# Substitutions in a minibinder against a pterin pyrophosphokinase

The target was 2-amino-4-hydroxy-6-hydroxymethyldihydropteridine pyrophosphokinase from Zetaproteobacteria.

Target sequence: MKQVLIGMGSNIDAEMHLTKAAIAVRACFGEVVFSSVYQSPAIGMDGDDFLNACCLFDSDLTGEMLTSKLKMLEDAQGRDRSKGSWKPRTLDLDMLMYDGCVIDDELYRYAHACVPASEIVDIKMPDDCLGVVEKLELRL

Starting minibinder sequence: NSSSEEEEEDIDYIIKLFEKKSEDASNKEEAEEVAIETLKLAIKKGMDSDAAMEVVFYLYDEFVKNQ

Modelled complex:
């Protein structure tokens, strides 16, 4: 089995979408460890704040198969057939580590990635992560 | 068509399973556990994951809305 770290983000109905993502991730991947949820300020006057978290699990899937499954999970959040119309997706799931190795530089570049990741995986924290985040009470 | 009937039976089973498990759920965390277990079982039965999530999340939303 290979260690996988996923970055999670949303800025539209973000608490609901992160909660559903956590449900789907646990159902698909088994025992999953989640970080705290962090909020970062919206850019501009009228934007919604972003919520971010990370999750960590072991998987036998290849990186290509994991990427495909994450895309399916993102797409599922954009479907609402009860209204007779399709909605754009509002959830981002990004693979930050695969097989214990960092594969996305975002992990070290932004506070919304490195701060939650540092709670659940041992990483070397950069001196100058971009952005500011605040821990919320919401638990995944 | 037996494939169409089999899908309807799987959906009905998942609906009944969620409804039964949620009878004892009294908060959001318990509802989340019900949703996780129901979705795991749907996937294990070979139901298409996208369809399984659509059904389970609809049931979860209705449950939370009625709390």
């Amino acid at each position: 089995m290979k260690q996988v770290l996923i970055g999670m983000g949303s800025n539209i109905d973000a608490e609901m979408h992160l909660t559903k993502a956590a449900i789907a991730v646990r159902a698909c991947f088994g025992e999953v460890v989640f970080s705290s949820v962090y909020q970062s300020p919206a850019i501009g006057m009228d934007g919604d704040d972003f919520l971010n978290a990370c999750c960590l699990f072991d998987s036998d899937l290849t990186g290509e198969m994991l990427t495909s499954k994450l895309k399916m999970l993102e797409d599922a959040q954009g479907r609402d057939r009860s209204k007779g119309s399709w909605k754009p997706r509002t959830l981002d799931l990004d693979m930050l580590m695969y097989d214990g190795c960092v594969i996305d530089d975002e992990l070290y570049r932004y506070a919304h990635a490195c701060v939650p990741a540092s709670e659940i995986v041992d990483i070397k924290m950069p001196d100058d992560c971009l952005g500011v985040v605040e821990k919320l009470e919401l638990r995944l | 068509n037996s494939s169409s009937e089999e899908e309807e039976e799987d959906i009905d089973y998942i609906i009944k399973l969620f409804e039964k498990k949620s009878e004892d759920a009294s908060n959001k965390e318990e509802a989340e556990e019900v949703a996780i277990e129901t979705l795991k079982l749907a996937i294990k039965k070979g139901m298409d994951s996208d369809a399984a999530m659509e059904v389970v999340f609809y049931l979860y939303d209705e449950f939370v809305k009625n709390q």

All structures and statements about binding came from computed predictions, not from measurement.

## The binder face opposite target Ile23

Phenylalanine in place of Tyr60, in the binder's third helix, was predicted to boost binding, and this mutant became the incumbent. The ring kept its contact with target Ile23 but exchanged target Lys20 for Thr19, while binder Lys28 lost its salt bridge to target Glu15. Removing the hydroxyl probably suited a largely nonpolar patch.

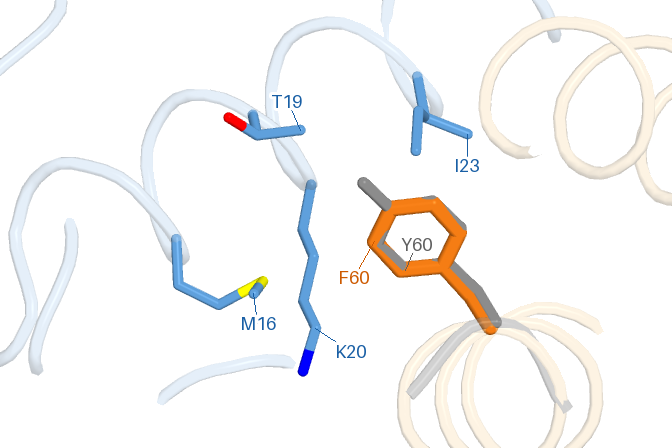
Phenylalanine in place of Tyr60, with the old side chain gray, the new one orange, and target Met16, Thr19, Lys20 and Ile23 blue. These views use one predicted model apiece and draw its polar contacts as dashes; some don't hold up in repeat predictions, and the text doesn't count them.

Glutamine in place of Lys28 (second helix), with leucine in place of Phe57 (third helix), was predicted to be neutral and was not kept. The hydrogen bond from position 28 to target Thr19 gave way to a glancing contact. Leucine lay against target Lys20 and Ile23 as phenylalanine had, suggesting that an aliphatic residue could serve there.

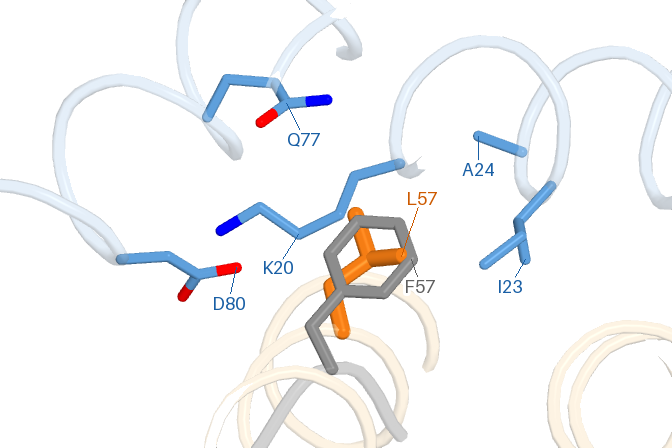
Leucine in place of Phe57, near target Lys20, Ile23 and Ala24.

Isoleucine in place of Leu39, in the second helix, left predicted binding about the same, and the incumbent stood. Both isomers rested on target Ala27, although binder Met53 traded target Ala76 for Ala24.

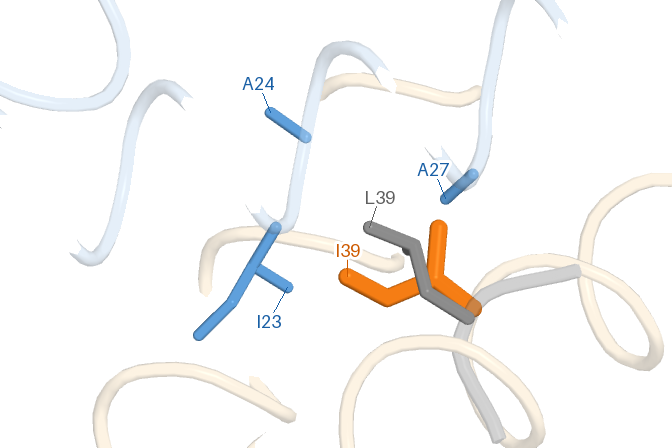
Isoleucine in place of Leu39, with target Ile23, Ala24 and Ala27.

Leucine in place of Phe60 came out behind in the prediction. Whereas the ring had covered target Thr19 and Ile23, leucine only grazed Ile23. Hydrophobicity alone thus seemed insufficient without the reach of the larger ring.

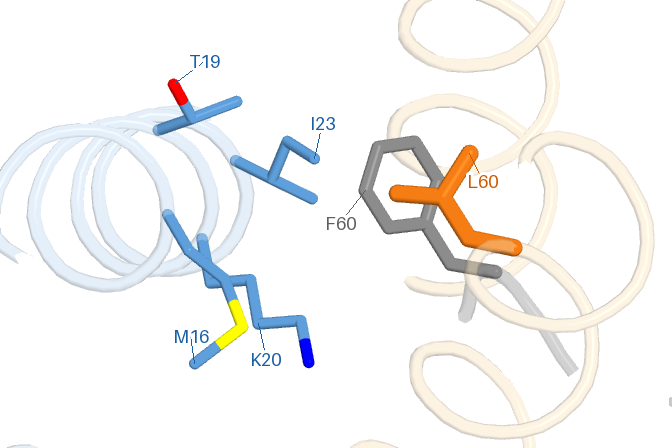
Leucine in place of Phe60, with target Met16, Thr19, Lys20 and Ile23.

Asparagine in place of Ile36 (second helix), together with glutamate in place of Asp61 (third helix), was computed to be strongly unfavorable. Asparagine gave up the packing against target Ile23 and Arg26 for a hydrogen bond to the backbone of target Ala27. Glutamate preserved the salt bridge to target Lys20 and reached target Met16. Lost nonpolar contact at position 36 was the likelier cause, though neither substitution was tested alone.

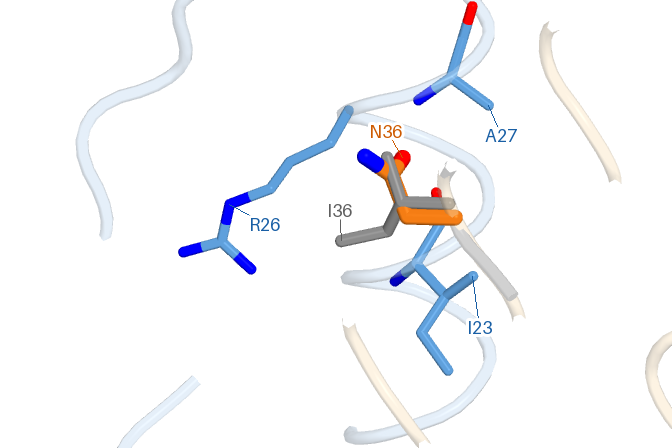
Asparagine in place of Ile36, with target Ile23, Arg26 and Ala27.

Phenylalanine in place of Lys40 (second helix), combined with leucine in place of Phe57, was predicted to diminish binding greatly. Lys40 had lain against target Ala27, but the mutant could not be docked reliably, so its contacts were unknown. Since Leu57 had been tolerated in another pairing, suspicion fell on the bulky ring at position 40, without proof.

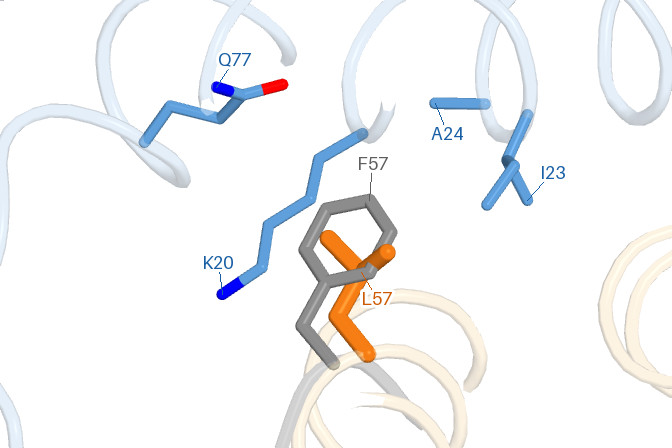
Leucine in place of Phe57, with target Lys20, Ile23, Ala24 and Gln77.

## The binder's third helix

Glutamate in place of Asp50, with aspartate in place of Glu54, was predicted to be deleterious. Position 50 lost its salt bridge to target Arg79 and leaned on target Ala76 instead, while position 54 had no persistent contact in either form. Both charges were conserved, so side-chain length may have mattered.

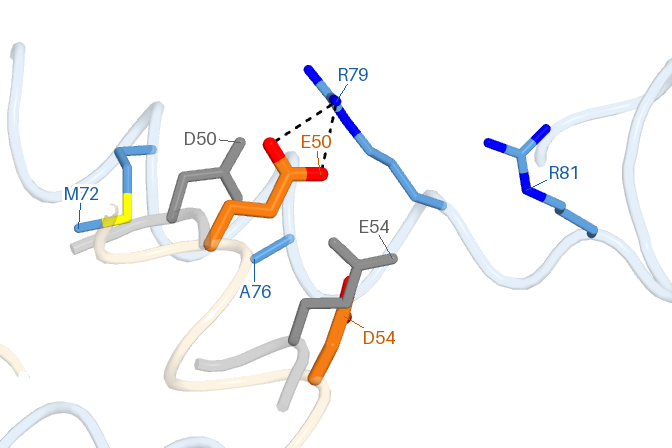
Glutamate in place of Asp50 and aspartate in place of Glu54, near target Met72, Ala76, Arg79 and Arg81.

The prediction put tyrosine in place of Phe57 far behind the incumbent. Tyrosine formed hydrogen bonds to target Gln77 and the backbone of target Lys20, and packed against both residues, but left target Ile23. The new polar contacts apparently could not repay the loss of hydrophobic packing.

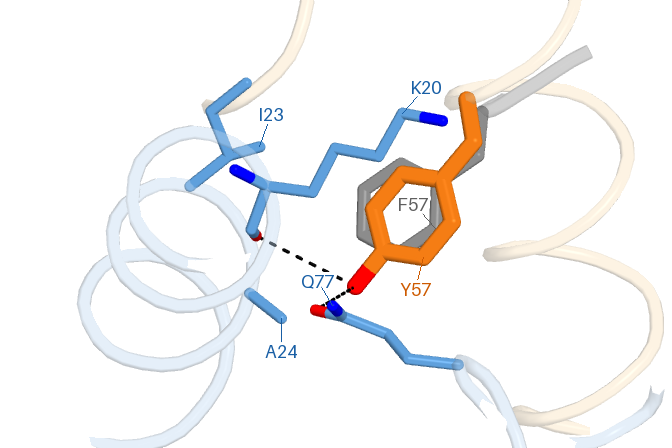
Tyrosine in place of Phe57, with target Lys20, Ile23, Ala24 and Gln77.

Valine in place of Phe60 and glycine in place of Asp61 were together computed to be highly unfavorable. No dependable model of the complex emerged. The pair removed both the ring over target Thr19 and Ile23 and the carboxylate paired with target Lys20, and glycine may also have weakened the helix.

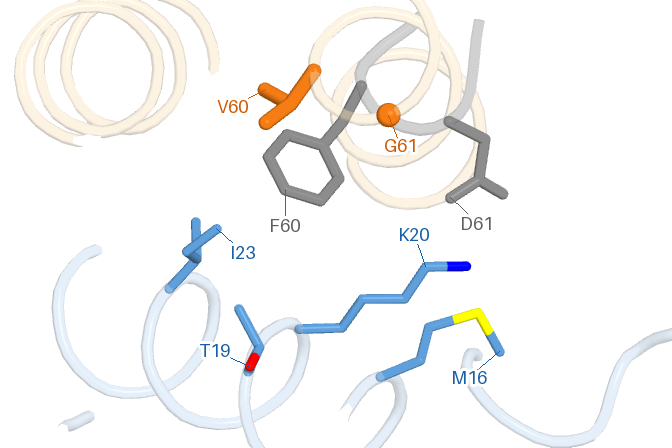
Valine in place of Phe60 and glycine in place of Asp61, with target Met16, Thr19, Lys20 and Ile23.

With histidine in place of Phe57, binding was predicted to diminish sharply. Like tyrosine, histidine formed a hydrogen bond to the backbone of target Lys20 and touched target Gln77 while losing target Ile23. The repetition suggested that nonpolar character mattered more here than aromaticity.

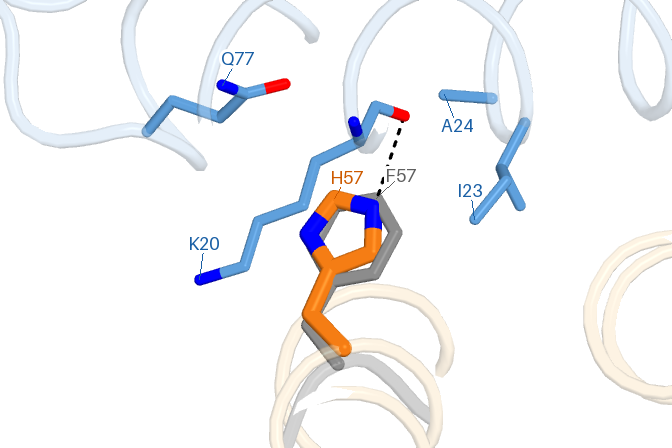
Histidine in place of Phe57, with target Lys20, Ile23, Ala24 and Gln77.

## The polar margins and the hydrophobic center

Isoleucine in place of Lys28, with leucine in place of Asp50, came out far behind in the prediction. Position 28 lost its hydrogen bond to target Thr19 and found no lasting partner, and position 50 exchanged its salt bridge to target Arg79 for packing on target Asp75 and Ala76. Binder Phe57 also slipped off target Ile23, and binder Phe60 off target Thr19. Changes at the margins may therefore have disturbed the center.

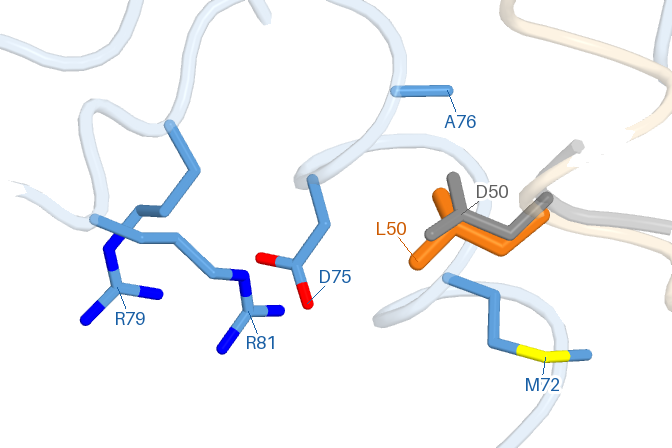
Leucine in place of Asp50, with target Met72, Asp75, Ala76 and Arg79.

Arginine in place of Glu32 (second helix), paired with methionine in place of Phe57, was predicted to be severely deleterious. Glu32 had packed on target Thr19 and Ile23, but the mutant's placement was too uncertain to assign contacts. A positive charge near target Lys20 and Arg26 might have been repelled, although methionine could also have contributed.

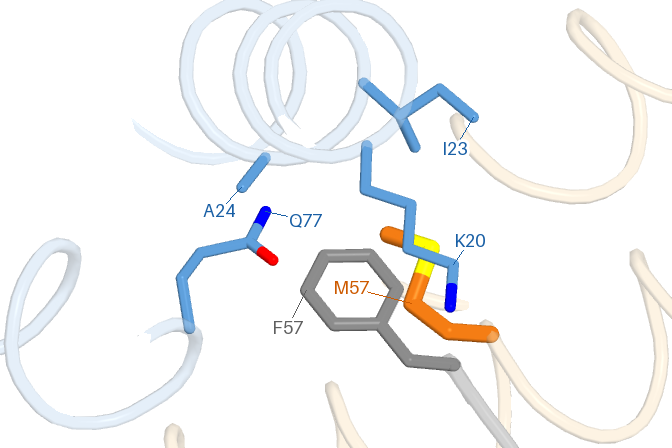
Methionine in place of Phe57, with target Lys20, Ile23, Ala24 and Gln77.

Leucine in place of Lys28 and glutamine in place of Ala35, both in the second helix, were computed to be very unfavorable. Here too the binding geometry was unresolved. Leucine could not reproduce the hydrogen bond to target Thr19, and glutamine may have been too large where alanine had sat against target Ile23.

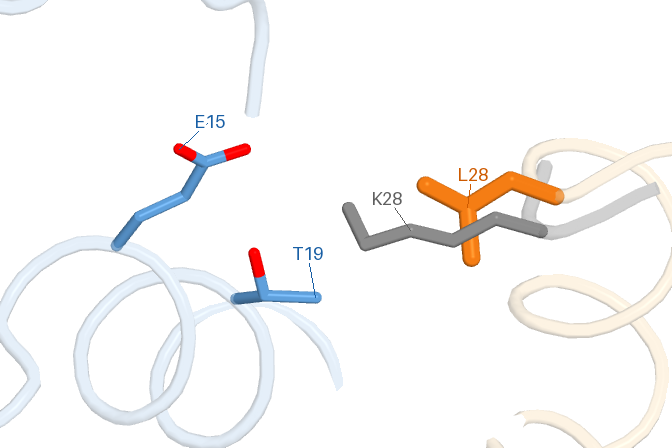
Leucine in place of Lys28, with the mutant laid onto the earlier design's pose beside target Glu15 and Thr19.

Aspartate in place of Phe57 was predicted to diminish binding greatly. The binder adopted a different pose, in which aspartate formed a salt bridge with target Lys20 and no longer met target Ile23. An ion pair seemed a poor replacement for nonpolar contact at this position.

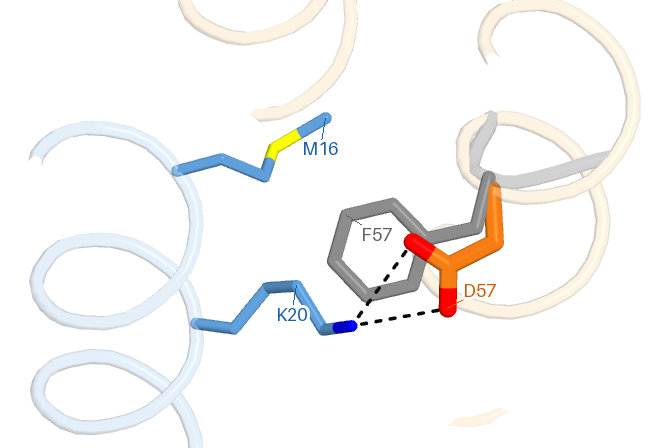
Aspartate in place of Phe57, with the old binder laid onto the new pose beside target Met16 and Lys20.

Methionine in place of Glu54 proved neutral in the prediction and was not retained. Neither side chain engaged the target consistently, so the added hydrophobic surface presumably had nothing to cover.

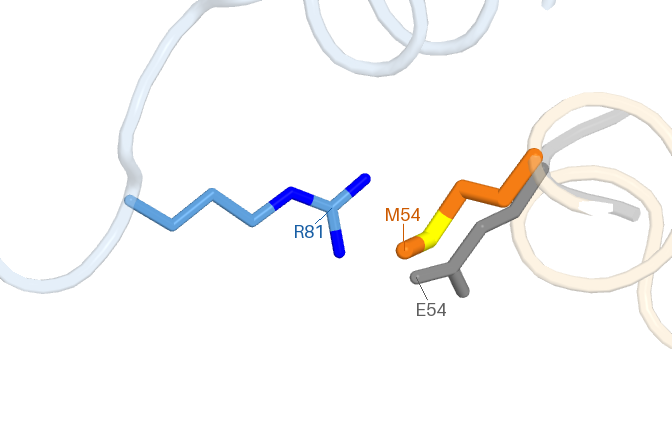
Methionine in place of Glu54, with target Arg81.

## The surface from target Thr19 to Ala27

Serine in place of Ala35, together with valine in place of Ile36, was predicted to be beneficial, and the mutant became the new incumbent. Serine still met target Ile23, valine still met target Ile23 and Arg26, and binder Lys28 regained its salt bridge to target Glu15. The helix may have settled more favorably, but the nearly unchanged contacts explained little, and neither substitution could be credited alone.

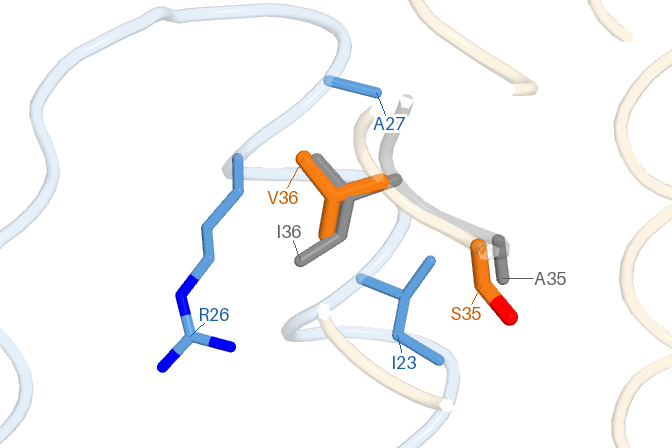
Valine in place of Ile36 and serine in place of Ala35, with target Ile23, Arg26 and Ala27.

Against this incumbent, histidine in place of Phe60 came out far behind in the prediction. It lost target Thr19 and only brushed target Ile23. Taken with the tyrosine and leucine results, this implied that the site preferred a ring both large and nonpolar.

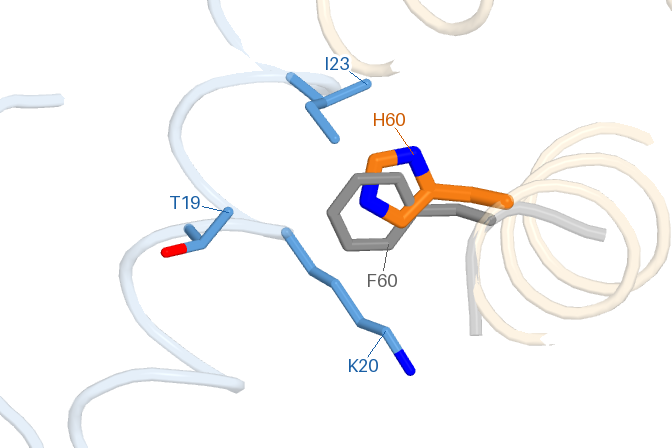
Histidine in place of Phe60, with target Thr19, Lys20 and Ile23.

Isoleucine in place of Leu39, tried in the new background, was again predicted to be neutral and was not kept. Contact with target Ala27 persisted, and binder Met53 once more traded target Ala76 for Ala24.

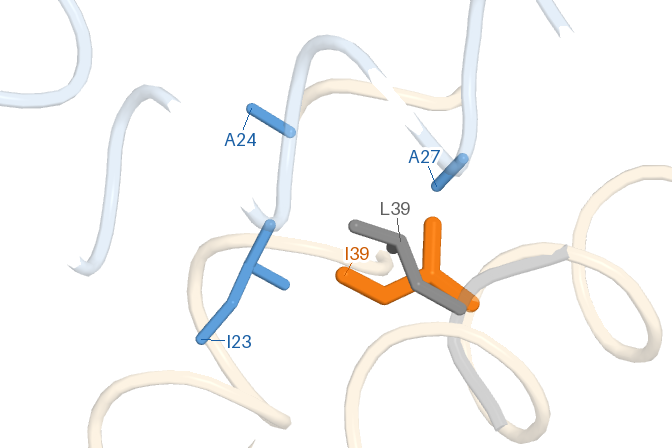
Isoleucine in place of Leu39, beside target Ile23, Ala24 and Ala27.

## The interface as a whole

The best design carried serine in place of Ala35, valine in place of Ile36 and phenylalanine in place of Tyr60. It came out far ahead of the starting design in the prediction, with a confidently modelled interface.

Final minibinder sequence: NSSSEEEEEDIDYIIKLFEKKSEDASNKEEAEEVSVETLKLAIKKGMDSDAAMEVVFYLFDEFVKNQ

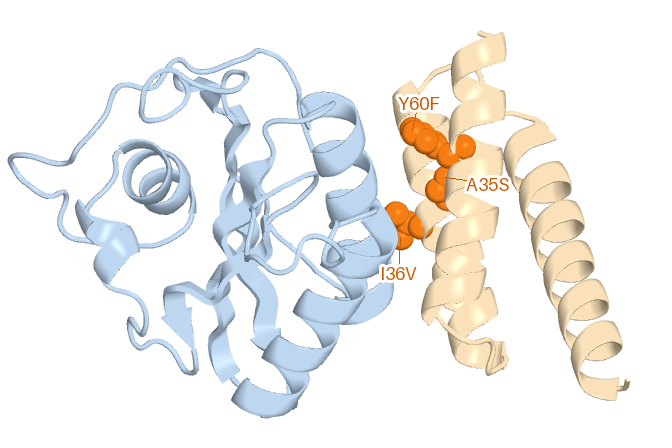
The final complex, with the target pale blue, the binder pale orange and the side chains that differ from the start as orange spheres.

The predictions favored a binder that enclosed target Ile23, here with Glu32, Ser35, Val36, Phe57 and Phe60. Position 60 did best with phenylalanine. Position 57 needed a nonpolar side chain, either phenylalanine or, in one pairing, leucine. Small serine and branched, nonpolar valine suited positions 35 and 36 in combination. Position 39 accepted leucine or isoleucine against target Ala27, alongside Lys40, and binder Met53 covered target Leu73 and Ala76.

At the margins, the favored design paired Lys28 with target Glu15 and Asp61 with target Lys20. It also kept Asp50, although that residue finally rested on target Met72 rather than pairing with Arg79. Methionine at position 54 offered no gain.

The predictions argued most clearly against polar or charged residues at positions 57 and 60, even where they added hydrogen bonds or a salt bridge, and against shrinking position 60. With less certainty, because the substitutions came in pairs, they also disfavored hydrophobic residues at positions 28 and 50, arginine at 32, glutamine at 35, asparagine at 36, phenylalanine at 40 and glycine at 61.